A binder for the CdiI immunity protein domain-containing protein of Gammaproteobacteria faces two kinds of chemistry on one largely helical surface. Aromatic and aliphatic side chains offer nonpolar area to bury, while the charged groups beside them, mostly acidic, need either water or a partner.

Target sequence: MSRESELRDEFPILAYLLECWYYQGIWTEFKNDEEIWEKAFESAESHGLLAAFNESSTMLGRSETEIHEFIQLFSEANLNADVSYSKEWLYKLYHWLKSRCSGKVL

Starting minibinder, 73 residues: NEIEERIRARRREFHRAALRYILASKDKKDDDDDDDDDDAAIFSGSGSLSPEEIIEEAEERWKIFEKYLRANQ

All structures and binding effects here are computed predictions, not measurements.

In the starting model, the binder's first helix lays H15, A18, L19 and I22 against target Y16, and sets L23 among target I13, F41, A44 and G48. Its third helix meets target R8, D9, P12 and Y16. Each design makes replacements in the incumbent, the best binder so far, and is judged against it.

## Design 1: E56R

The E56R mutant looks like an improvement in the prediction. On the binder's third helix, E56 has no steady partner, whereas arginine forms a salt bridge with target D9. Binder E52 also gains contact with target P12. Exchanging an acid for a base near a carboxylate probably explains the gain, and this design becomes the incumbent.

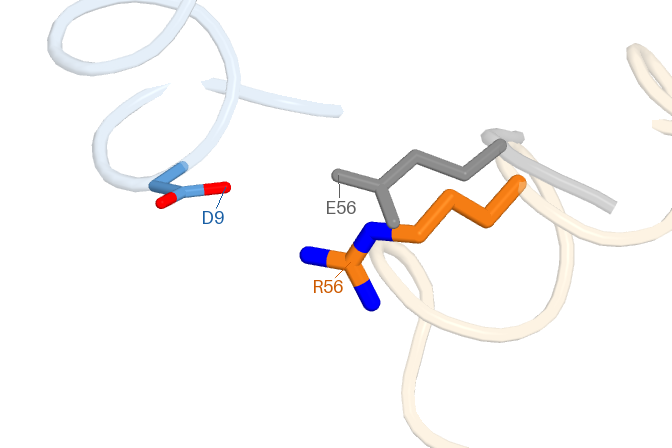
E56R beside target D9, with the old side chain gray, the new one orange and target residues blue. Each close-up shows one of several predicted models, with close polar atoms joined by dashes; the text goes by what most predictions agree on, which may be fewer bonds.

## Design 2: I22M

If the binder undergoes I22M, its complex is predicted to form far less readily. Isoleucine on the first helix rests against target Y16, but with methionine the binder cannot be placed reliably. The longer chain may lack room among its present neighbours. The incumbent stands.

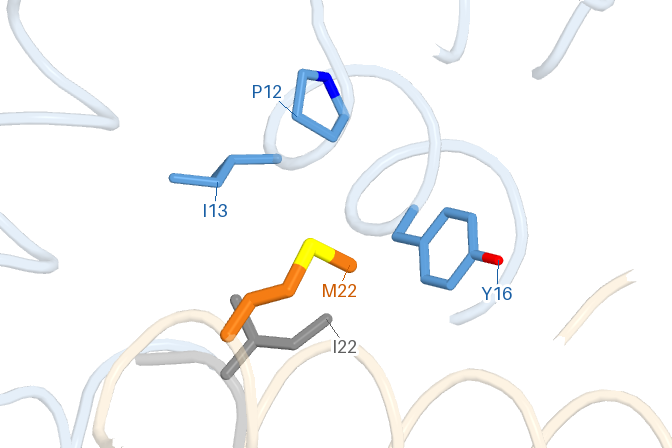
I22M with target P12, I13 and Y16.

## Design 3: R16K and L23Y

In silico, affinity falls far below the incumbent's with R16K and L23Y, and no dependable complex emerges. Both alter well-connected residues of the first helix. Binder R16 lies against target C20 and W21, hydrogen-bonds to the C20 backbone and pairs with target E29, while binder L23 occupies its nonpolar hollow. Lysine lacks arginine's flat guanidinium, and tyrosine is larger and more polar than leucine, so either could be responsible.

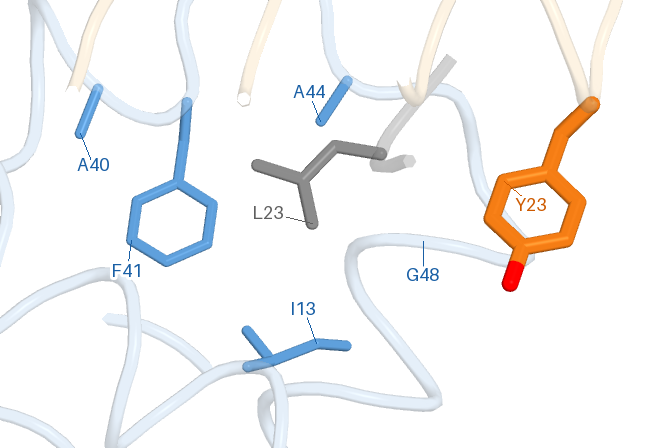
L23Y laid onto the earlier pose, among target I13, A40, F41, A44 and G48.

## Design 4: E5Q and E52K

Our model suggests that E5Q with E52K hinders recognition of the target. Binder position 5, on the first helix, makes no lasting contact in either form. On the third helix, K52 keeps contact with target D9 but loses P12, and the bridge from binder R16 to target E29 disappears. These losses may explain the decline, which cannot be assigned to either replacement.

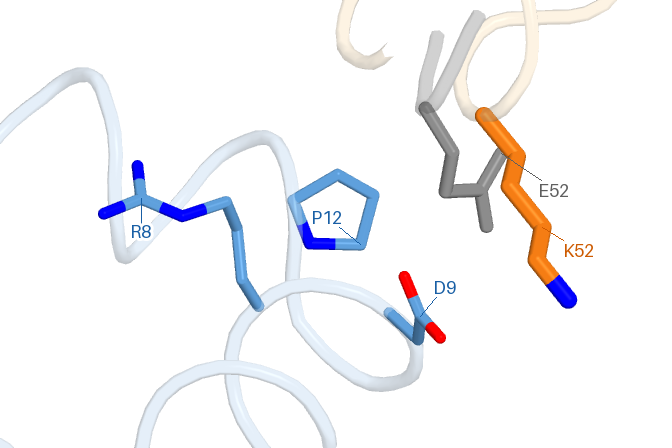
E52K near target R8, D9 and P12.

## Design 5: I22M and I55S

Applied together, I22M and I55S yield a binder predicted to be tighter. M22 extends across target P12, I13 and Y16, where isoleucine meets only Y16. On the third helix, I55 covers target P12 and Y16, whereas serine merely grazes them and R8.

Elsewhere, binder R11 gains a bridge to target E19 while nearing the like-charged R8, and binder R12 reaches target C20. Binder H15 loses its hydrogen bond to target Y16, R16 its bridge to target E29, and E52 its contact with target P12.

Since I22M alone fares so badly, the smaller residue at 55 plausibly vacates space that methionine needs. Both replacements pass into the new incumbent.

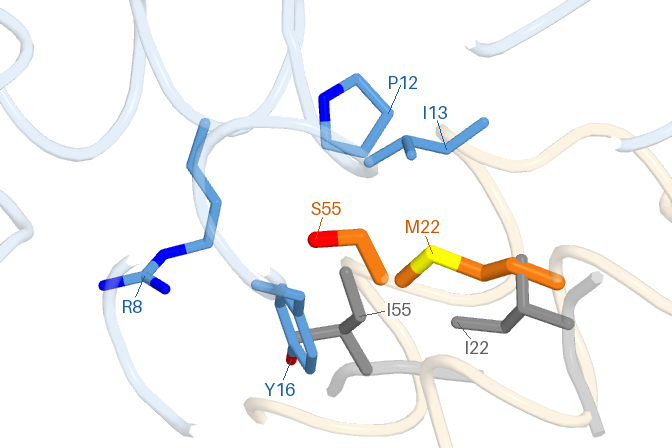
I22M and I55S with target R8, P12, I13 and Y16.

## Design 6: S25V

Introducing S25V is expected to lower binding sharply. Serine, in the loop after the binder's first helix, only brushes target E45 and H47, yet the valine variant has no convincing bound arrangement. Such light contacts do not explain so large a loss.

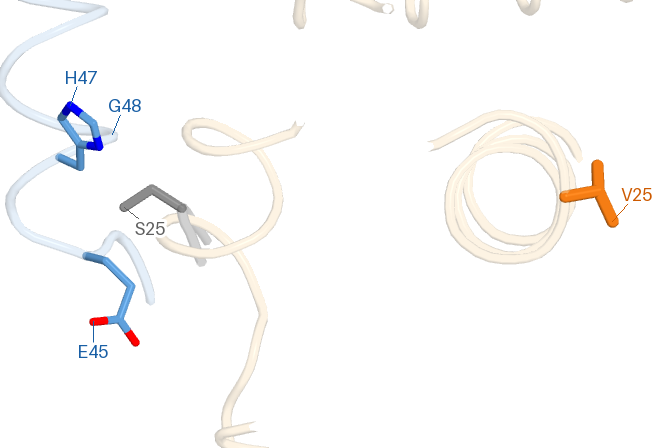
S25V laid onto the earlier pose, near target E45, H47 and G48.

## Design 7: H15R and P51W

As modelled, the mutant with H15R and P51W looks like a long step backward. Arginine turns histidine's hydrogen bond with target E19 into a salt bridge and stays on Y16, but leaves C20 and approaches the positive R8. On the third helix, tryptophan trades proline's contacts with target P12 and I13 for target A51.

Binder E59 gains contact with target Y16, but M22 loses target I13 and R11 its bridge to target E19. Disturbed packing around I13 is a plausible cause, although neither replacement is tested alone.

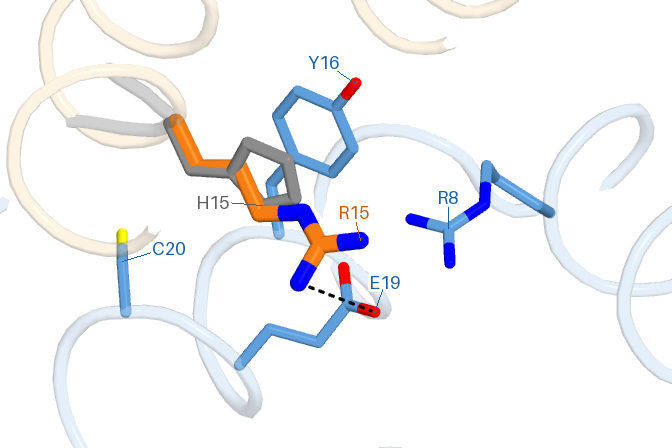
H15R with target R8, Y16, E19 and C20.

## Design 8: L19N

With L19N, the complex is predicted to form much less readily. Leucine on the first helix lies against target I13 and Y16, and with asparagine the binder finds no settled position. An amide is probably costly to strip of water against these largely nonpolar side chains.

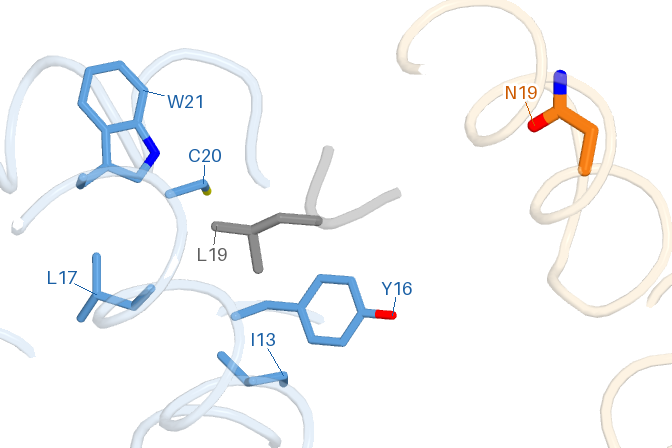
L19N laid onto the earlier pose, with target I13, Y16, L17, C20 and W21.

## Design 9: L19I

The computed affinity of the L19I variant declines steeply, and its placement is uncertain. Isoleucine matches leucine in size and nonpolar character but branches closer to the backbone. The surface at target I13 and Y16 therefore seems to select for shape as well as hydrophobicity.

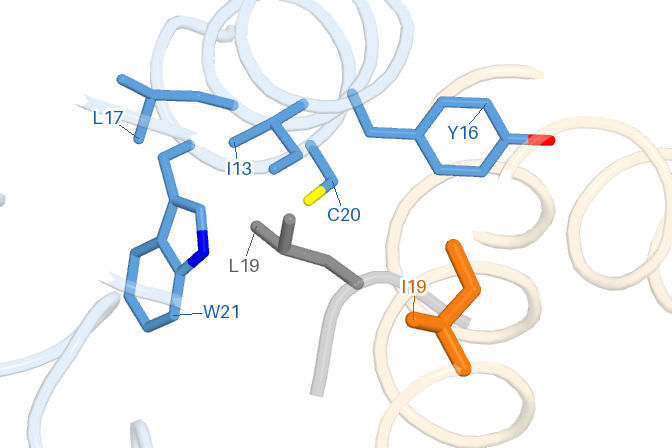
L19I laid onto the earlier pose, with target I13, Y16, L17, C20 and W21.

## Design 10: E57I

The model suggests that E57I greatly hinders recognition. Neither side chain at this third-helix position holds on to the target, and the only contact lost is between binder H15 and target C20. The contacts leave the size of the effect unexplained.

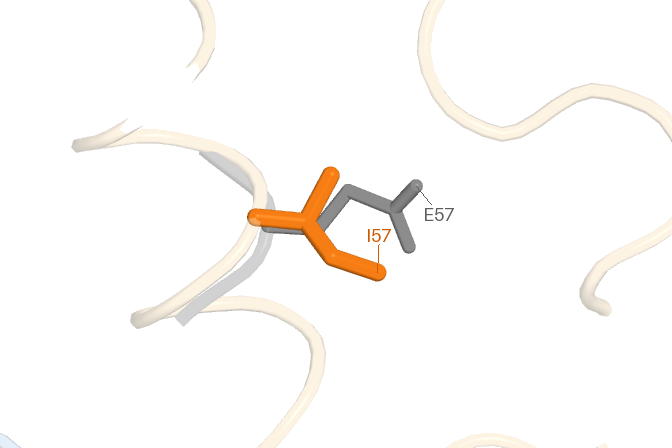
E57I, with no target residue close enough to draw.

## Design 11: L23V

L23V yields a far looser binder in the prediction, with no reliable docking. Leucine touches target I13, F41, A44 and G48, while its backbone hydrogen-bonds to that of target E45. Valine is shorter and less suited to a helix, and probably cannot fill the hollow from the same backbone position.

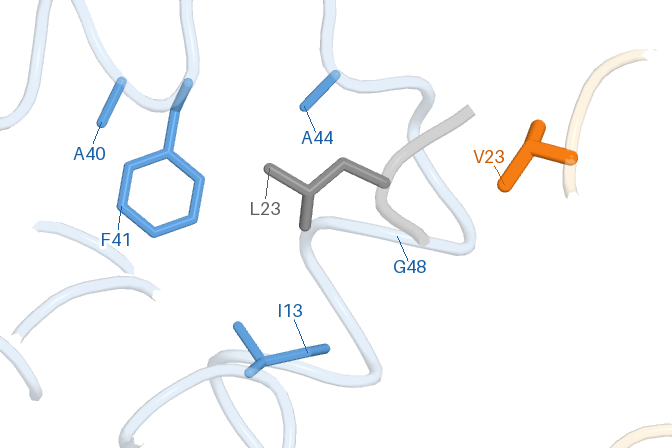
L23V laid onto the earlier pose, among target I13, A40, F41, A44 and G48.

## Design 12: L23F

Introducing L23F is predicted to lower binding severely. No trustworthy arrangement replaces leucine's fit against target I13, F41, A44 and G48. Phenylalanine is nonpolar, but its rigid ring may be too large. Taken with valine and, less directly, tyrosine, it suggests a hollow closely matched to leucine.

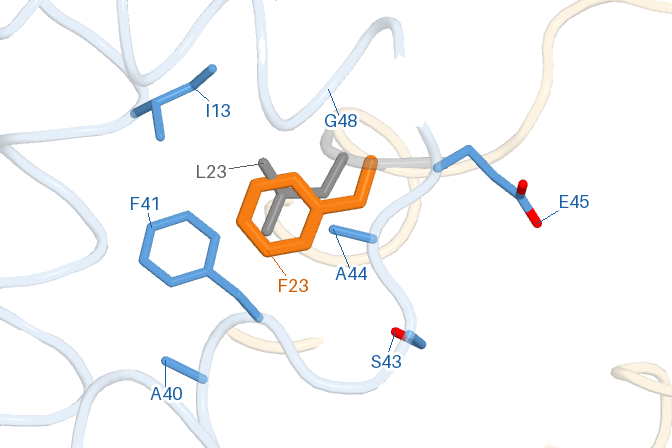
L23F with target I13, A40, F41, S43, A44, E45 and G48.

## Design 13: R12L

The R12L mutant looks like a step backward in the calculation. On the first helix, leucine meets target C20 and Y23 just as arginine does, and binder R11 is no longer near target R8. Neither observation explains the decline, though losing a positive charge near an acidic surface may matter.

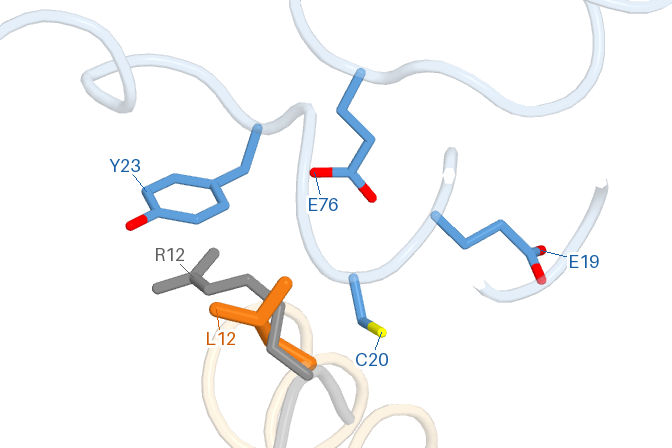
R12L with target E19, C20, Y23 and E76.

## Design 14: H15K

If the binder undergoes H15K, its complex is expected to form more readily. Lysine preserves histidine's contacts with target Y16 and C20 and replaces the hydrogen bond to target E19 with a salt bridge. Binder R11 also gains a bridge to target E76. A flexible hydrocarbon chain with a charged tip seems to suit this border between nonpolar and acidic surface, despite the nearby target R8. This design becomes the incumbent.

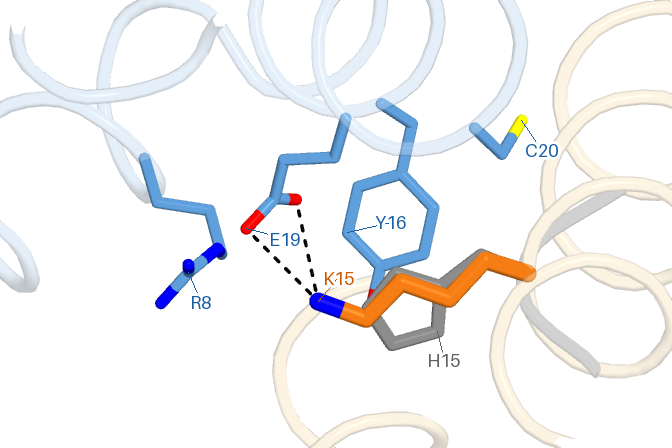
H15K with target R8, Y16, E19 and C20.

## Design 15: R12Y and R16N

In silico, R12Y with R16N leaves affinity far below the incumbent's and the binding mode unresolved. In the incumbent, R12 rests on target Y23, and R16 lies against target C20 and W21 while bonding to the C20 backbone. Asparagine may be too short to do likewise, but the pair also removes two positive charges, and these effects cannot be separated.

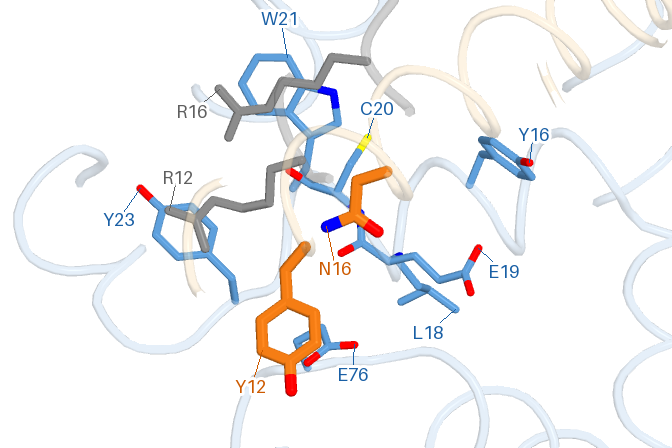
R12Y and R16N laid onto the earlier pose, with target residues including E19, C20, W21 and Y23.

## Design 16: E52K

Our model suggests that E52K alone scarcely affects recognition. Lysine keeps glutamate's contact with target D9 without the like-charge opposition, and binder S55 settles against target R8 and Y16. No salt bridge to D9 forms from position 52, which may be why the reversal brings no clear gain. The incumbent keeps E52.

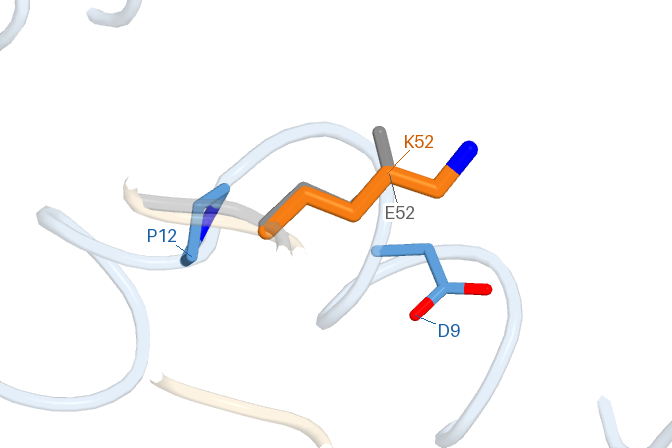
E52K beside target D9 and P12.

## Design 17: A24G and E52K

A24G and E52K together yield a binder predicted to be about equivalent to the incumbent. At the end of the first helix, alanine and glycine alike only skim target E45 and H47, while K52 again touches target D9. The alanine methyl apparently contributes little. Neither replacement is kept.

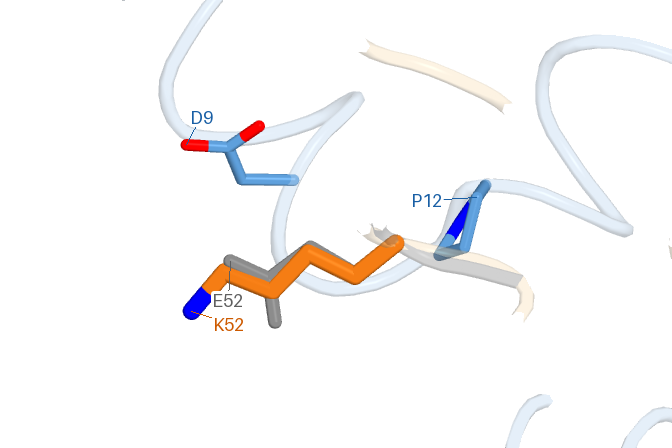
E52K in the double replacement, beside target D9 and P12.

## Design 18: S25V

Introducing S25V into the present incumbent is expected to leave binding essentially intact. Both serine and valine make a backbone hydrogen bond to target H47, an interaction that needs no particular binder side chain. The contrast with design 6, which lacks only H15K, suggests that tolerance in this loop depends on the rest of the interface. Serine stays.

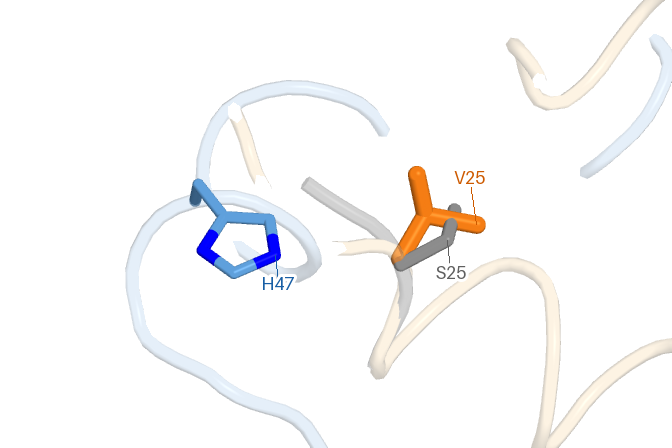
S25V beside target H47.

## Design 19: R16G and A18S

The mutant with R16G and A18S looks like a large predicted setback, with no well-defined complex. Glycine removes the side chain that engages target C20 and W21 and may loosen the first helix. Serine adds a hydroxyl where alanine lies against target Y16. Either change could contribute.

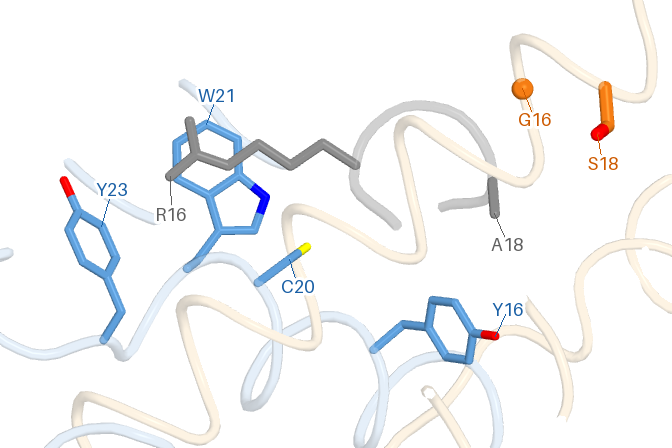
R16G and A18S laid onto the earlier pose, with target Y16, C20, W21 and Y23.

## What the target asks of a binder

The best binder is design 14, which carries H15K, I22M, I55S and E56R. It is predicted to be far better than the start, and its interface is modelled with confidence.

Final sequence: NEIEERIRARRREFKRAALRYMLASKDKKDDDDDDDDDDAAIFSGSGSLSPEEISREAEERWKIFEKYLRANQ

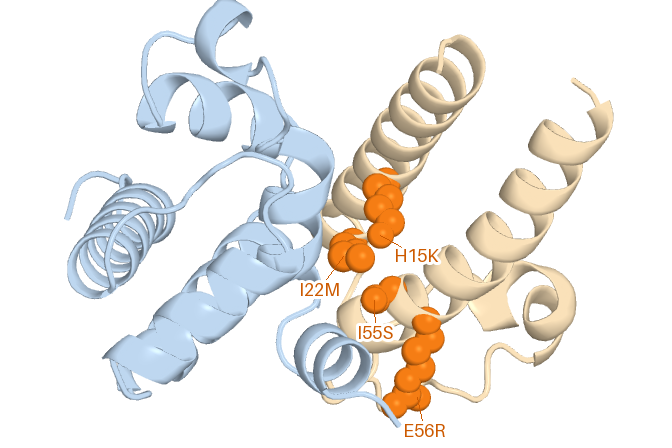
The final complex, with the target pale blue, the binder pale orange and side chains that differ from the start as orange spheres.

The predictions favor a closely fitted nonpolar centre on the binder's first helix. A18, L19 and M22 gather on target Y16, and L23 sits among target I13, F41, A44 and G48. Leucine is preferred at 19 and 23 over every alternative tried. Methionine at 22 extends the contact to target P12 and I13, but is favored with the small serine at 55 and strongly disfavored with isoleucine there.

Around this centre, they favor long basic side chains with specific partners: K15 with target E19, R56 with target D9, and R11 with target E19 and E76. Arginine is preferred to leucine at 12, against target Y23. Binder R16, on target C20 and W21, and P51, on target P12 and I13, appear worth keeping, although both are changed only alongside other residues.

The predictions argue against resizing or rebranching the two leucines, putting a polar group at 19, or assuming that a residue without contacts, such as binder E57, is free to change. Added positive charge that finds no salt bridge, as at binder position 52, brings no predicted benefit.